Substitutions in a minibinder against a Nocardiopsis pyridoxamine 5'-phosphate oxidase N-terminal domain-containing protein

Target sequence: MALPAPRAASLTDEPPGAWTDVLAHLEETAGTAWLTTTRRDGGPHTRPVLAVWVDGRACFASGEGTAKSRRLVRDARVSLALDTGRLHAVVEGTAEPVLDAEPLERVALAYADRYGWAPTPGDGFLTGSQGAPTAGPPPYRAYAIAPAAVYAFPAGDDLGHGPTRWTFDG

Starting minibinder sequence: DREVELARRFMERVLEAARREGYEVDIREVRYLPSRRRVIIVLRVRRRDGSEMIVIVLAAGRDPAANERARRRLEEVLREV

Predicted complex (target, then binder):
């Protein structure tokens, strides 16, 4: 069953981007993304993560027992910012653990594909021979961000649209 | 493709050795990762309790060091099954 298309809104006089085009570009992207979570006092905490795009959602991994993982249990709202070279993107939404075997396998394969890091998926975790540099020791919980909004700001000449917000309603 | 074929043949030899040691392992999927010149090999491994797991290794058709790392990775996992 196809997910409903998000609502697009141009942030300028230029035409808005099409979500399917921007998502296709994001799904091919590799590189550092910046994840913002909520501290206990309500303020933001931002740190680098390696993101992959799986099943239309941005995903990241976090070592079980890290402060990042504990913050996500308390408050799952997140923001993820990235620069693909061709656009700047911000994803706002809720981080959901990826517990089911088949989606978790797809996350592991995406990490192998994009970063050459091949964790073993199993029992709701990613494990492996080497830890990711910014994620602490294994095991890792994978998270997929259920988006509420995505923003894209063209950073080069080739995308053919202006800054755009997509809003996802459940 | 030739890169994929060489890596698959290497891994098949590794799996034959593992099976002689009593392990139940098979190749489930093989695909090429051109950006890193590596072959992703998804292996299915049966644990001693009868459950199954997958192991993902990165091999190469023309890089013996990468293939040796893939073999060692599999052996690490097998020691824990």
């Amino acid at each position: 069953m196809a997910l409903p298309a998000p609502r697009a809104a141009s942030l300028t006089d230029e035409p808005p981007g099409a979500w399917t085009d921007v998502l296709a570009h994001l799904e091919e992207t590799a590189g550092t993304a910046w994840l913002t979570t909520t501290r206990r006092d309500g303020g933001p905490h931002t740190r680098p993560v390696l993101a992959v795009w799986v099943d239309g959602r941005a995903c990241f991994a976090s070592g079980e027992g890290t402060a990042k993982s504990r913050r996500l249990v308390r408050d799952a709202r997140v923001s993820l910012a990235l620069d693909t070279g061709r656009l700047h993107a911000v994803v706002e939404g809720t981080a959901e653990p990826v517990l089911d075997a088949e989606p978790l396998e797809r996350v592991a394969l995406a990490y192998a594909d994009r970063y050459g890091w091949a964790p073993t998926p199993g029992d709701g975790f990613l494990t492996g021979s080497q830890g990711a540099p910014t994620a602490g020791p294994p095991p890792y919980r994978a998270y997929a961000i259920a988006p509420a909004a995505v923003y894209a700001f063209p950073a080069g000449d080739d995308l053919g649209h202006g800054p755009t917000r997509w809003t996802f309603d459940g | 493709d030739r890169e994929v074929e060489l890596a698959r043949r290497f891994m098949e030899r590794v799996l034959e050795a593992a099976r002689r040691e009593g392990y139940e392992v098979d190749i489930r999927e093989v695909r090429y990762l051109p950006s890193r010149r590596r072959v992703i090999i998804v292996l299915r491994v049966r644990r001693r309790d009868g459950s199954e797991m997958i192991v993902i290794v990165l091999a190469a058709g023309r890089d013996p060091a990468a293939n040796e790392r893939a073999r060692r990775r599999l052996e690490e996992v097998l020691r824990e099954v």

All structures and binding outcomes described here were computed, and none was measured.

(1) L33Y+S35R left the minibinder a stronger predicted binder than the starting design, and this mutant became the baseline. On the binder's first strand, Y33 packed against target D113, as L33 had. Position 35, in the following loop, made no consistent contact with the target as either serine or arginine. The contact changes lay nearby: binder R38 gained a hydrogen bond to the backbone of target D113, while binder R36 gave up its backbone hydrogen bond to target Y115 and its packing against Y115 and G116. It lay instead against target R114, despite their like charges. The benefit may have come from this resettling of the loop, but it could not be assigned to either substitution alone.

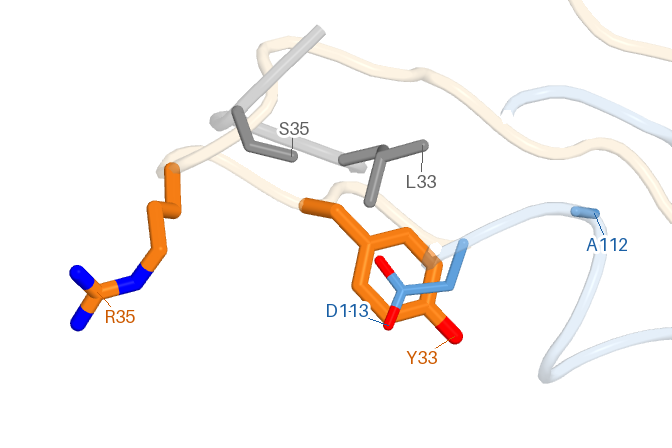
L33Y+S35R near target A112 and D113, with old side chains in gray, new ones in orange and target residues in blue. Dashes in these pictures mark polar contacts in a single prediction; the discussion ignores those that don't recur across predictions.

(2) The binder with R36Q was a far weaker predicted hit than the baseline, and the substitution was not kept. In the baseline, loop residue R36 formed a salt bridge with target D113 and packed against target R114. The mutant could not be placed on the target with confidence, so the contacts of Q36 were unknown. Glutamine can form hydrogen bonds but has no charge to pair with aspartate, and the loop, as arranged in this baseline, may have depended on that salt bridge.

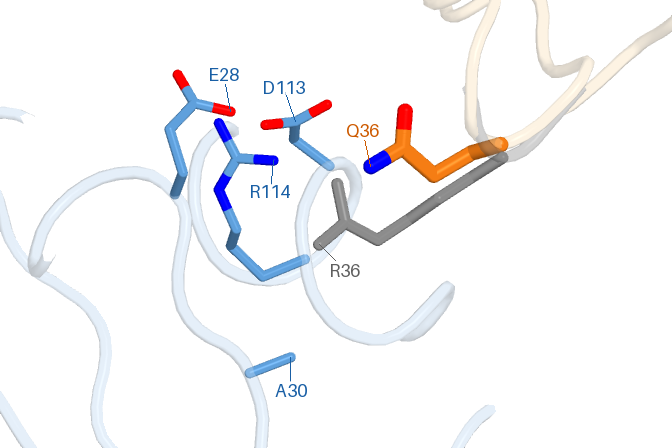
R36Q with target E28, A30, D113 and R114.

(3) The complex formed by the target and the I54Y mutant was predicted to be far looser than the baseline complex. I54, on the binder's third strand, had made only glancing contact with target E105, T120 and P121, and with tyrosine there the model found no reliable binding mode. Such light contact evidently did not mean that the position was free to vary. A rigid aromatic ring may have been too large for the space beside these target residues, and isoleucine was retained.

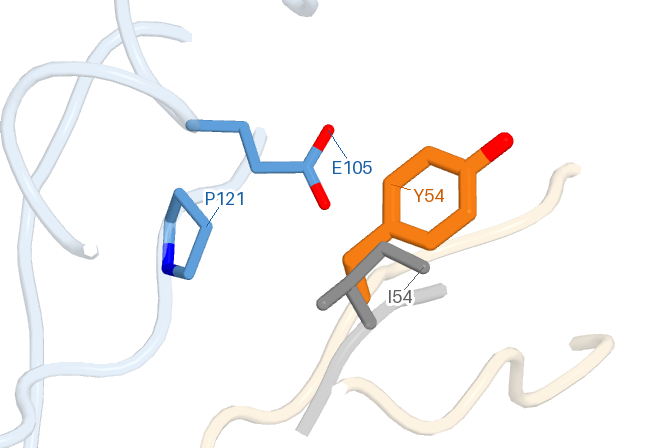
I54Y with target E105 and P121.

(4) When R73Q was applied, predicted binding went up, and the substitution entered the baseline. R73, on the binder's second helix, had hydrogen-bonded to target T120, whereas Q73 bonded to the backbone of target A118. Elsewhere, binder R35 gained a salt bridge with target E28. A shorter, neutral side chain may have suited this uncharged stretch of the target better than arginine, whose charge is costly to draw out of water without an acidic partner.

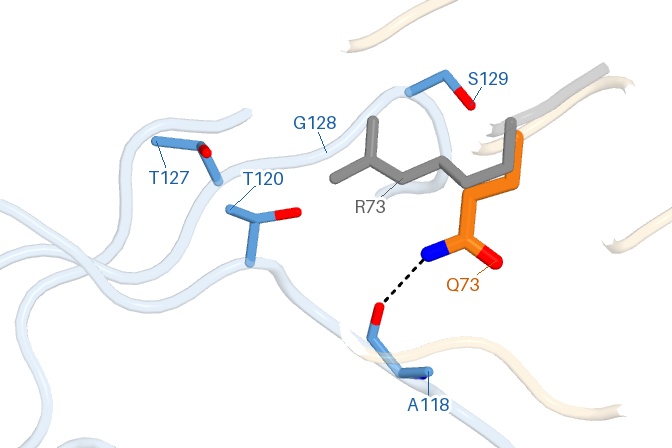
R73Q with target A118, T120, T127, G128 and S129.

(5) With Y33S applied, predicted binding to the target was enhanced, and the mutant became the new baseline. Y33 had only packed against target D113, but S33 formed a hydrogen bond with it. A small hydroxyl side chain is a natural partner for aspartate and probably allowed a closer approach. The adjoining binder loop also rearranged. R35 lost its salt bridge with target E28 and came to lie against the like-charged target R114. R36 exchanged a hydrogen bond to the backbone of target E28 for one to the backbone of R114, and its charge no longer sat close to that of R114.

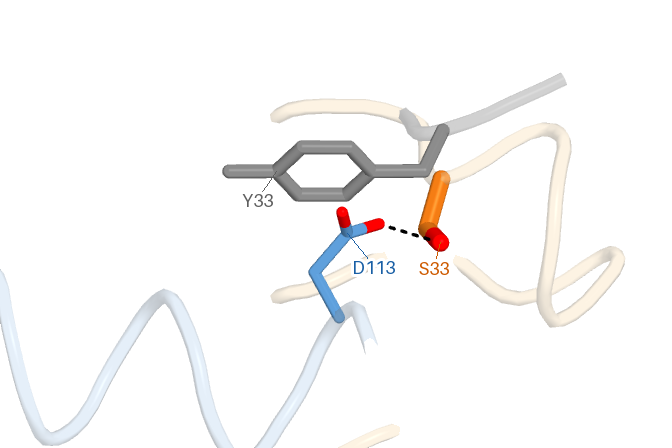
Y33S with target D113.

(6) Q73S left the design an about equally good binder in the prediction, and the baseline kept Q73. Serine lost the hydrogen bond that glutamine had made to the backbone of target A118 and only grazed target Q130. That bond therefore appeared dispensable. Since both neutral residues served, the improvement in mutant 4 may have owed more to removing arginine than to any particular contact made by glutamine.

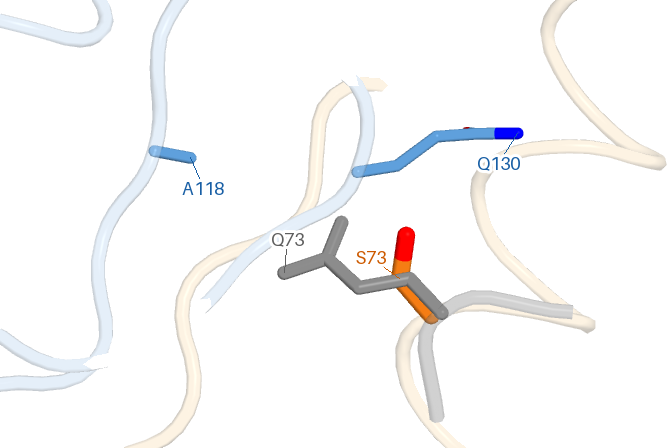
Q73S with target A118 and Q130.

(7) The binder carrying I56Q was a much weaker predicted hit than the baseline and was set aside. I56, on the third strand, had packed against target A108 and L109 in a helix and A118 in the following loop. No dependable placement was obtained for the mutant. These three target side chains are nonpolar and offer no hydrogen-bonding partners, so a glutamine amide among them would probably have lost its contacts with water and gained little in return.

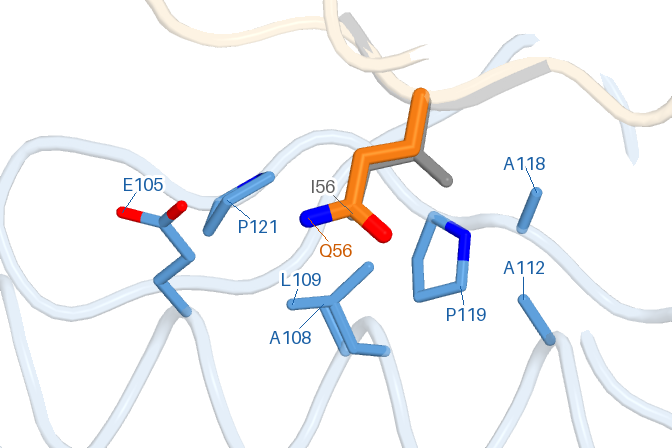
I56Q, laid onto the earlier design's pose, with target E105, A108, L109, A112, A118, P119 and P121.

(8) The complex with the R47Y mutant was predicted to be looser than the baseline complex, and R47 was retained. This arginine, on the binder's second strand, lay just within reach of target D123, while tyrosine made no lasting contact with the target. The mutant also lost the hydrogen bond from binder R36 to the backbone of target R114 and the packing of binder I54 against target P121. Even with little direct contact, the attraction between arginine and aspartate may have helped to hold this edge of the interface in position.

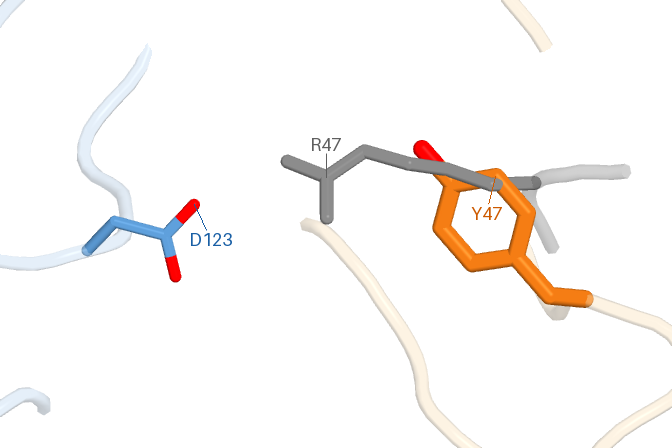
R47Y with target D123.

(9) When I56L was applied, predicted binding went down, and the baseline was unchanged. Leucine still packed against target A108 and L109, but it contacted P121 in place of A118, and binder R36 lost its hydrogen bond to the backbone of target R114. The penalty was milder than with glutamine, consistent with a preference for a nonpolar residue. Shape also seemed to matter: isoleucine branches closer to the backbone than leucine, which favors a strand conformation and may have fitted the space between the target's helix and loop more closely.

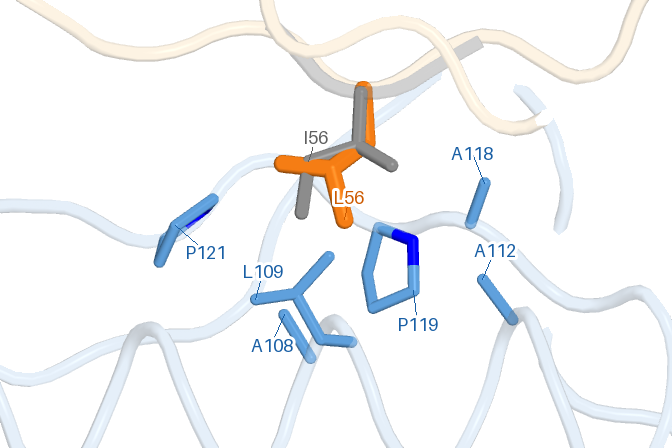
I56L with target A108, L109, A112, A118, P119 and P121.

(10) With V42R+I56V applied, predicted binding was greatly reduced, and neither substitution was carried forward. On the second strand, V42 had only brushed target E105 and L109; R42 packed against L109 but formed no salt bridge with E105. V56, one carbon smaller than isoleucine, kept target L109 and A118 but lost A108. The salt bridge from binder R28 to target E105 and the packing of binder I54 against target P121 also disappeared. A charge placed against a leucine and an underfilled nonpolar patch were both plausible causes, and their shares could not be separated.

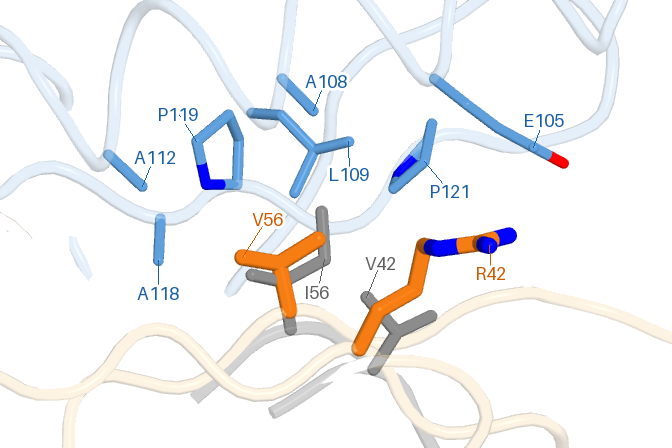
V42R+I56V with target E105, A108, L109, A112, A118, P119 and P121.

(11) I54W left the design a far weaker predicted binder, and isoleucine again stayed. I54 packed against target E105 and P121 in this baseline. Tryptophan kept both contacts and added target L109, but binder L58, farther along the same strand, lost its packing against target G116. The extra contact thus did not amount to a better fit. Together with I54Y, this suggested that a large aromatic residue at position 54 disturbed the way the strand lay on the target.

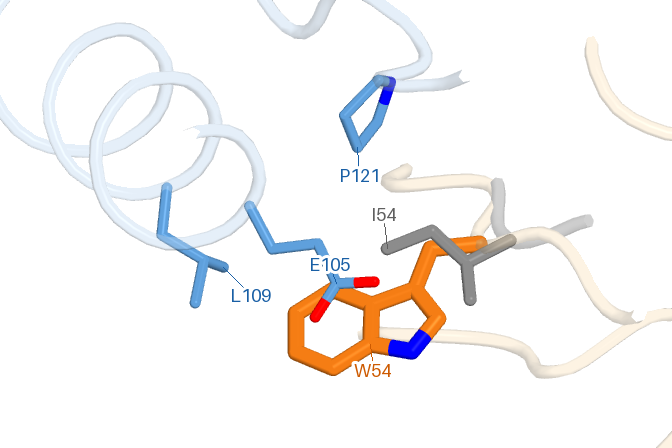
I54W with target E105, L109 and P121.

(12) The binder with L58N was a weaker predicted hit than the baseline, which was retained. L58, on the third strand, had packed against target G116, and asparagine replaced that packing with a hydrogen bond to the glycine's backbone. Binder R36 also lost its bond to the backbone of target R114. Glycine leaves the main chain exposed to either kind of contact, but here a hydrogen bond, which must compete with water, apparently did not make up for the nonpolar surface that leucine had covered.

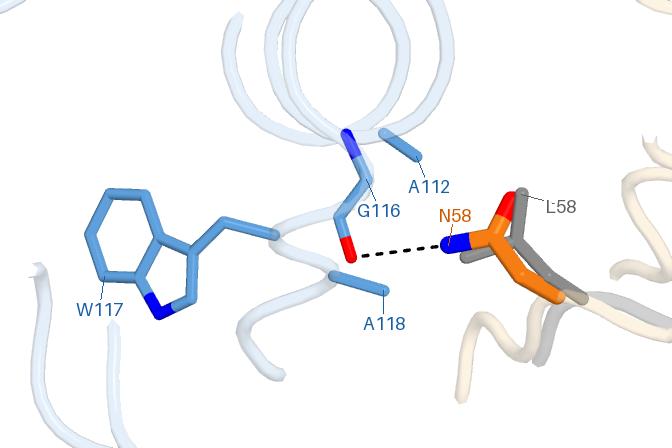
L58N with target A112, G116, W117 and A118.

(13) The complex formed with the R36Q mutant was this time predicted to be tighter than the baseline complex, and the substitution was adopted. R36 had packed against target D113, Y115 and G116 and hydrogen-bonded to the backbone of R114. Q36 kept all of these contacts and added a hydrogen bond to the backbone of target D113. The result was the reverse of that for mutant 2, but the baseline had since acquired R73Q and Y33S, and R36 no longer formed a salt bridge with D113. With binder S33 now engaging that aspartate, the charge at position 36 was probably unnecessary, and a neutral amide could suit the backbone at the end of the target helix.

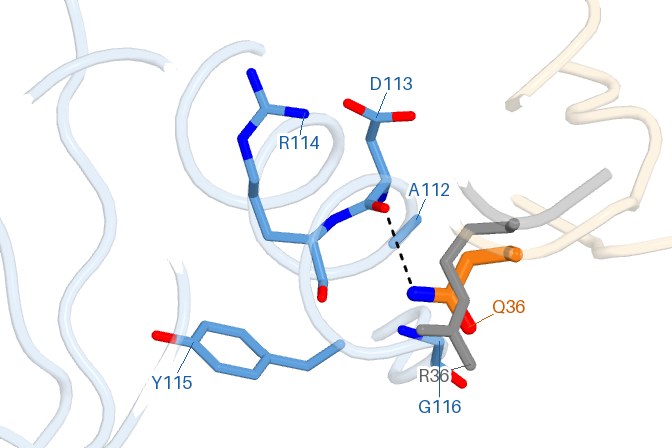
R36Q with target A112, D113, R114, Y115 and G116.

(14) When R35Q was applied, predicted binding stayed essentially flat, and the baseline kept R35. In the binder loop, this arginine had hydrogen-bonded to the backbone of target E28 and packed against target R114, bringing two positive charges together. Glutamine preserved the packing while removing both the hydrogen bond and the like-charge pairing. The loss and the relief may have offset each other, or neither may have mattered much.

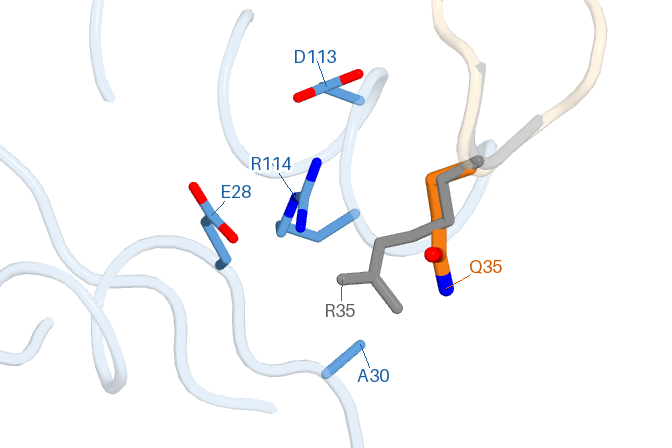
R35Q with target E28, A30, D113 and R114.

(15) With L58F applied, predicted binding was reduced, and leucine was retained. L58 packed against target G116 and A118 in this baseline. Phenylalanine kept both and also reached target A112, while binder R31 gained packing against target L109. These added contacts did not explain the decline. One possibility was that the rigid ring fitted this surface of small residues less comfortably than leucine did.

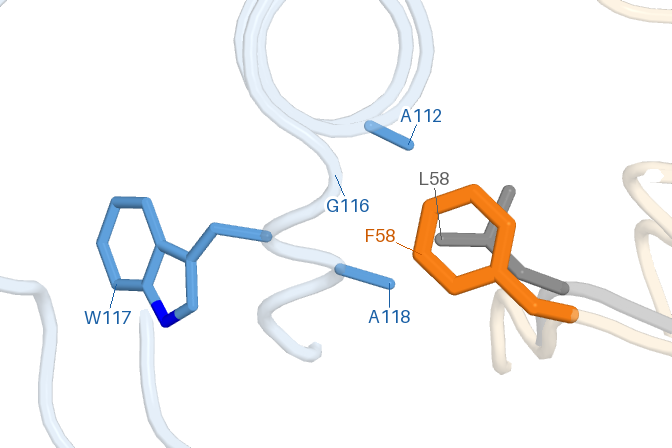
L58F with target A112, G116, W117 and A118.

The best design overall was mutant 13, which differed from the starting minibinder by L33S+S35R+R36Q+R73Q. It was predicted to bind far better than the starting design, and its interface was modelled with confidence.

Final minibinder sequence: DREVELARRFMERVLEAARREGYEVDIREVRYSPRQRRVIIVLRVRRRDGSEMIVIVLAAGRDPAANERARRQLEEVLREV

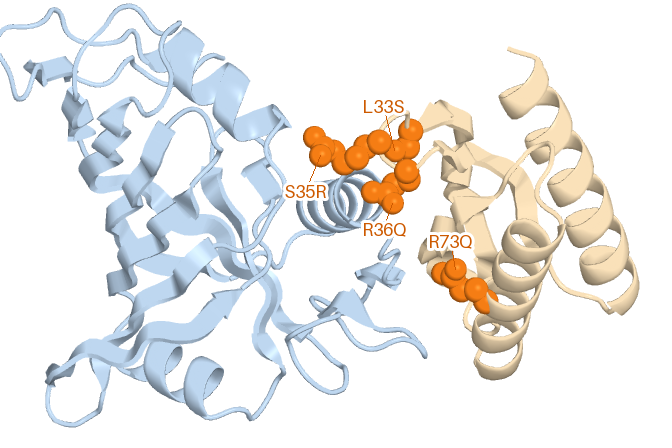
The whole final complex, with the target in pale blue, the binder in pale orange and the side chains that differ from the start as orange spheres.

Taken together, the predictions favored a binder that laid medium-sized aliphatic side chains across the target's E105–Y115 helix and the segment following it. Binder I54 covered target E105 and P121, I56 covered A108, L109 and A118, and L58 covered G116 and A118. The untested binder I40 packed beside them against target A112 and D113. Aromatic residues at positions 54 and 58 were disfavored even when they added contacts, as were polar amides at 56 and 58 and even leucine at 56. V42R+I56V was strongly disfavored as a pair.

Around target D113 and R114, the predictions favored neutral hydrogen-bonding residues: a small serine at binder position 33 and a glutamine at 36, the latter only in the later background, where arginine had no salt bridge to lose. Position 35 accepted arginine or glutamine, and position 73 did better with a neutral polar residue, glutamine and serine being comparable. At the margins of the final interface, binder R28 and R47 formed salt bridges with target E105 and D123, and binder E76 hydrogen-bonded to target S129. Of these three, only R47 was varied, and the predictions favored keeping its positive side chain over tyrosine.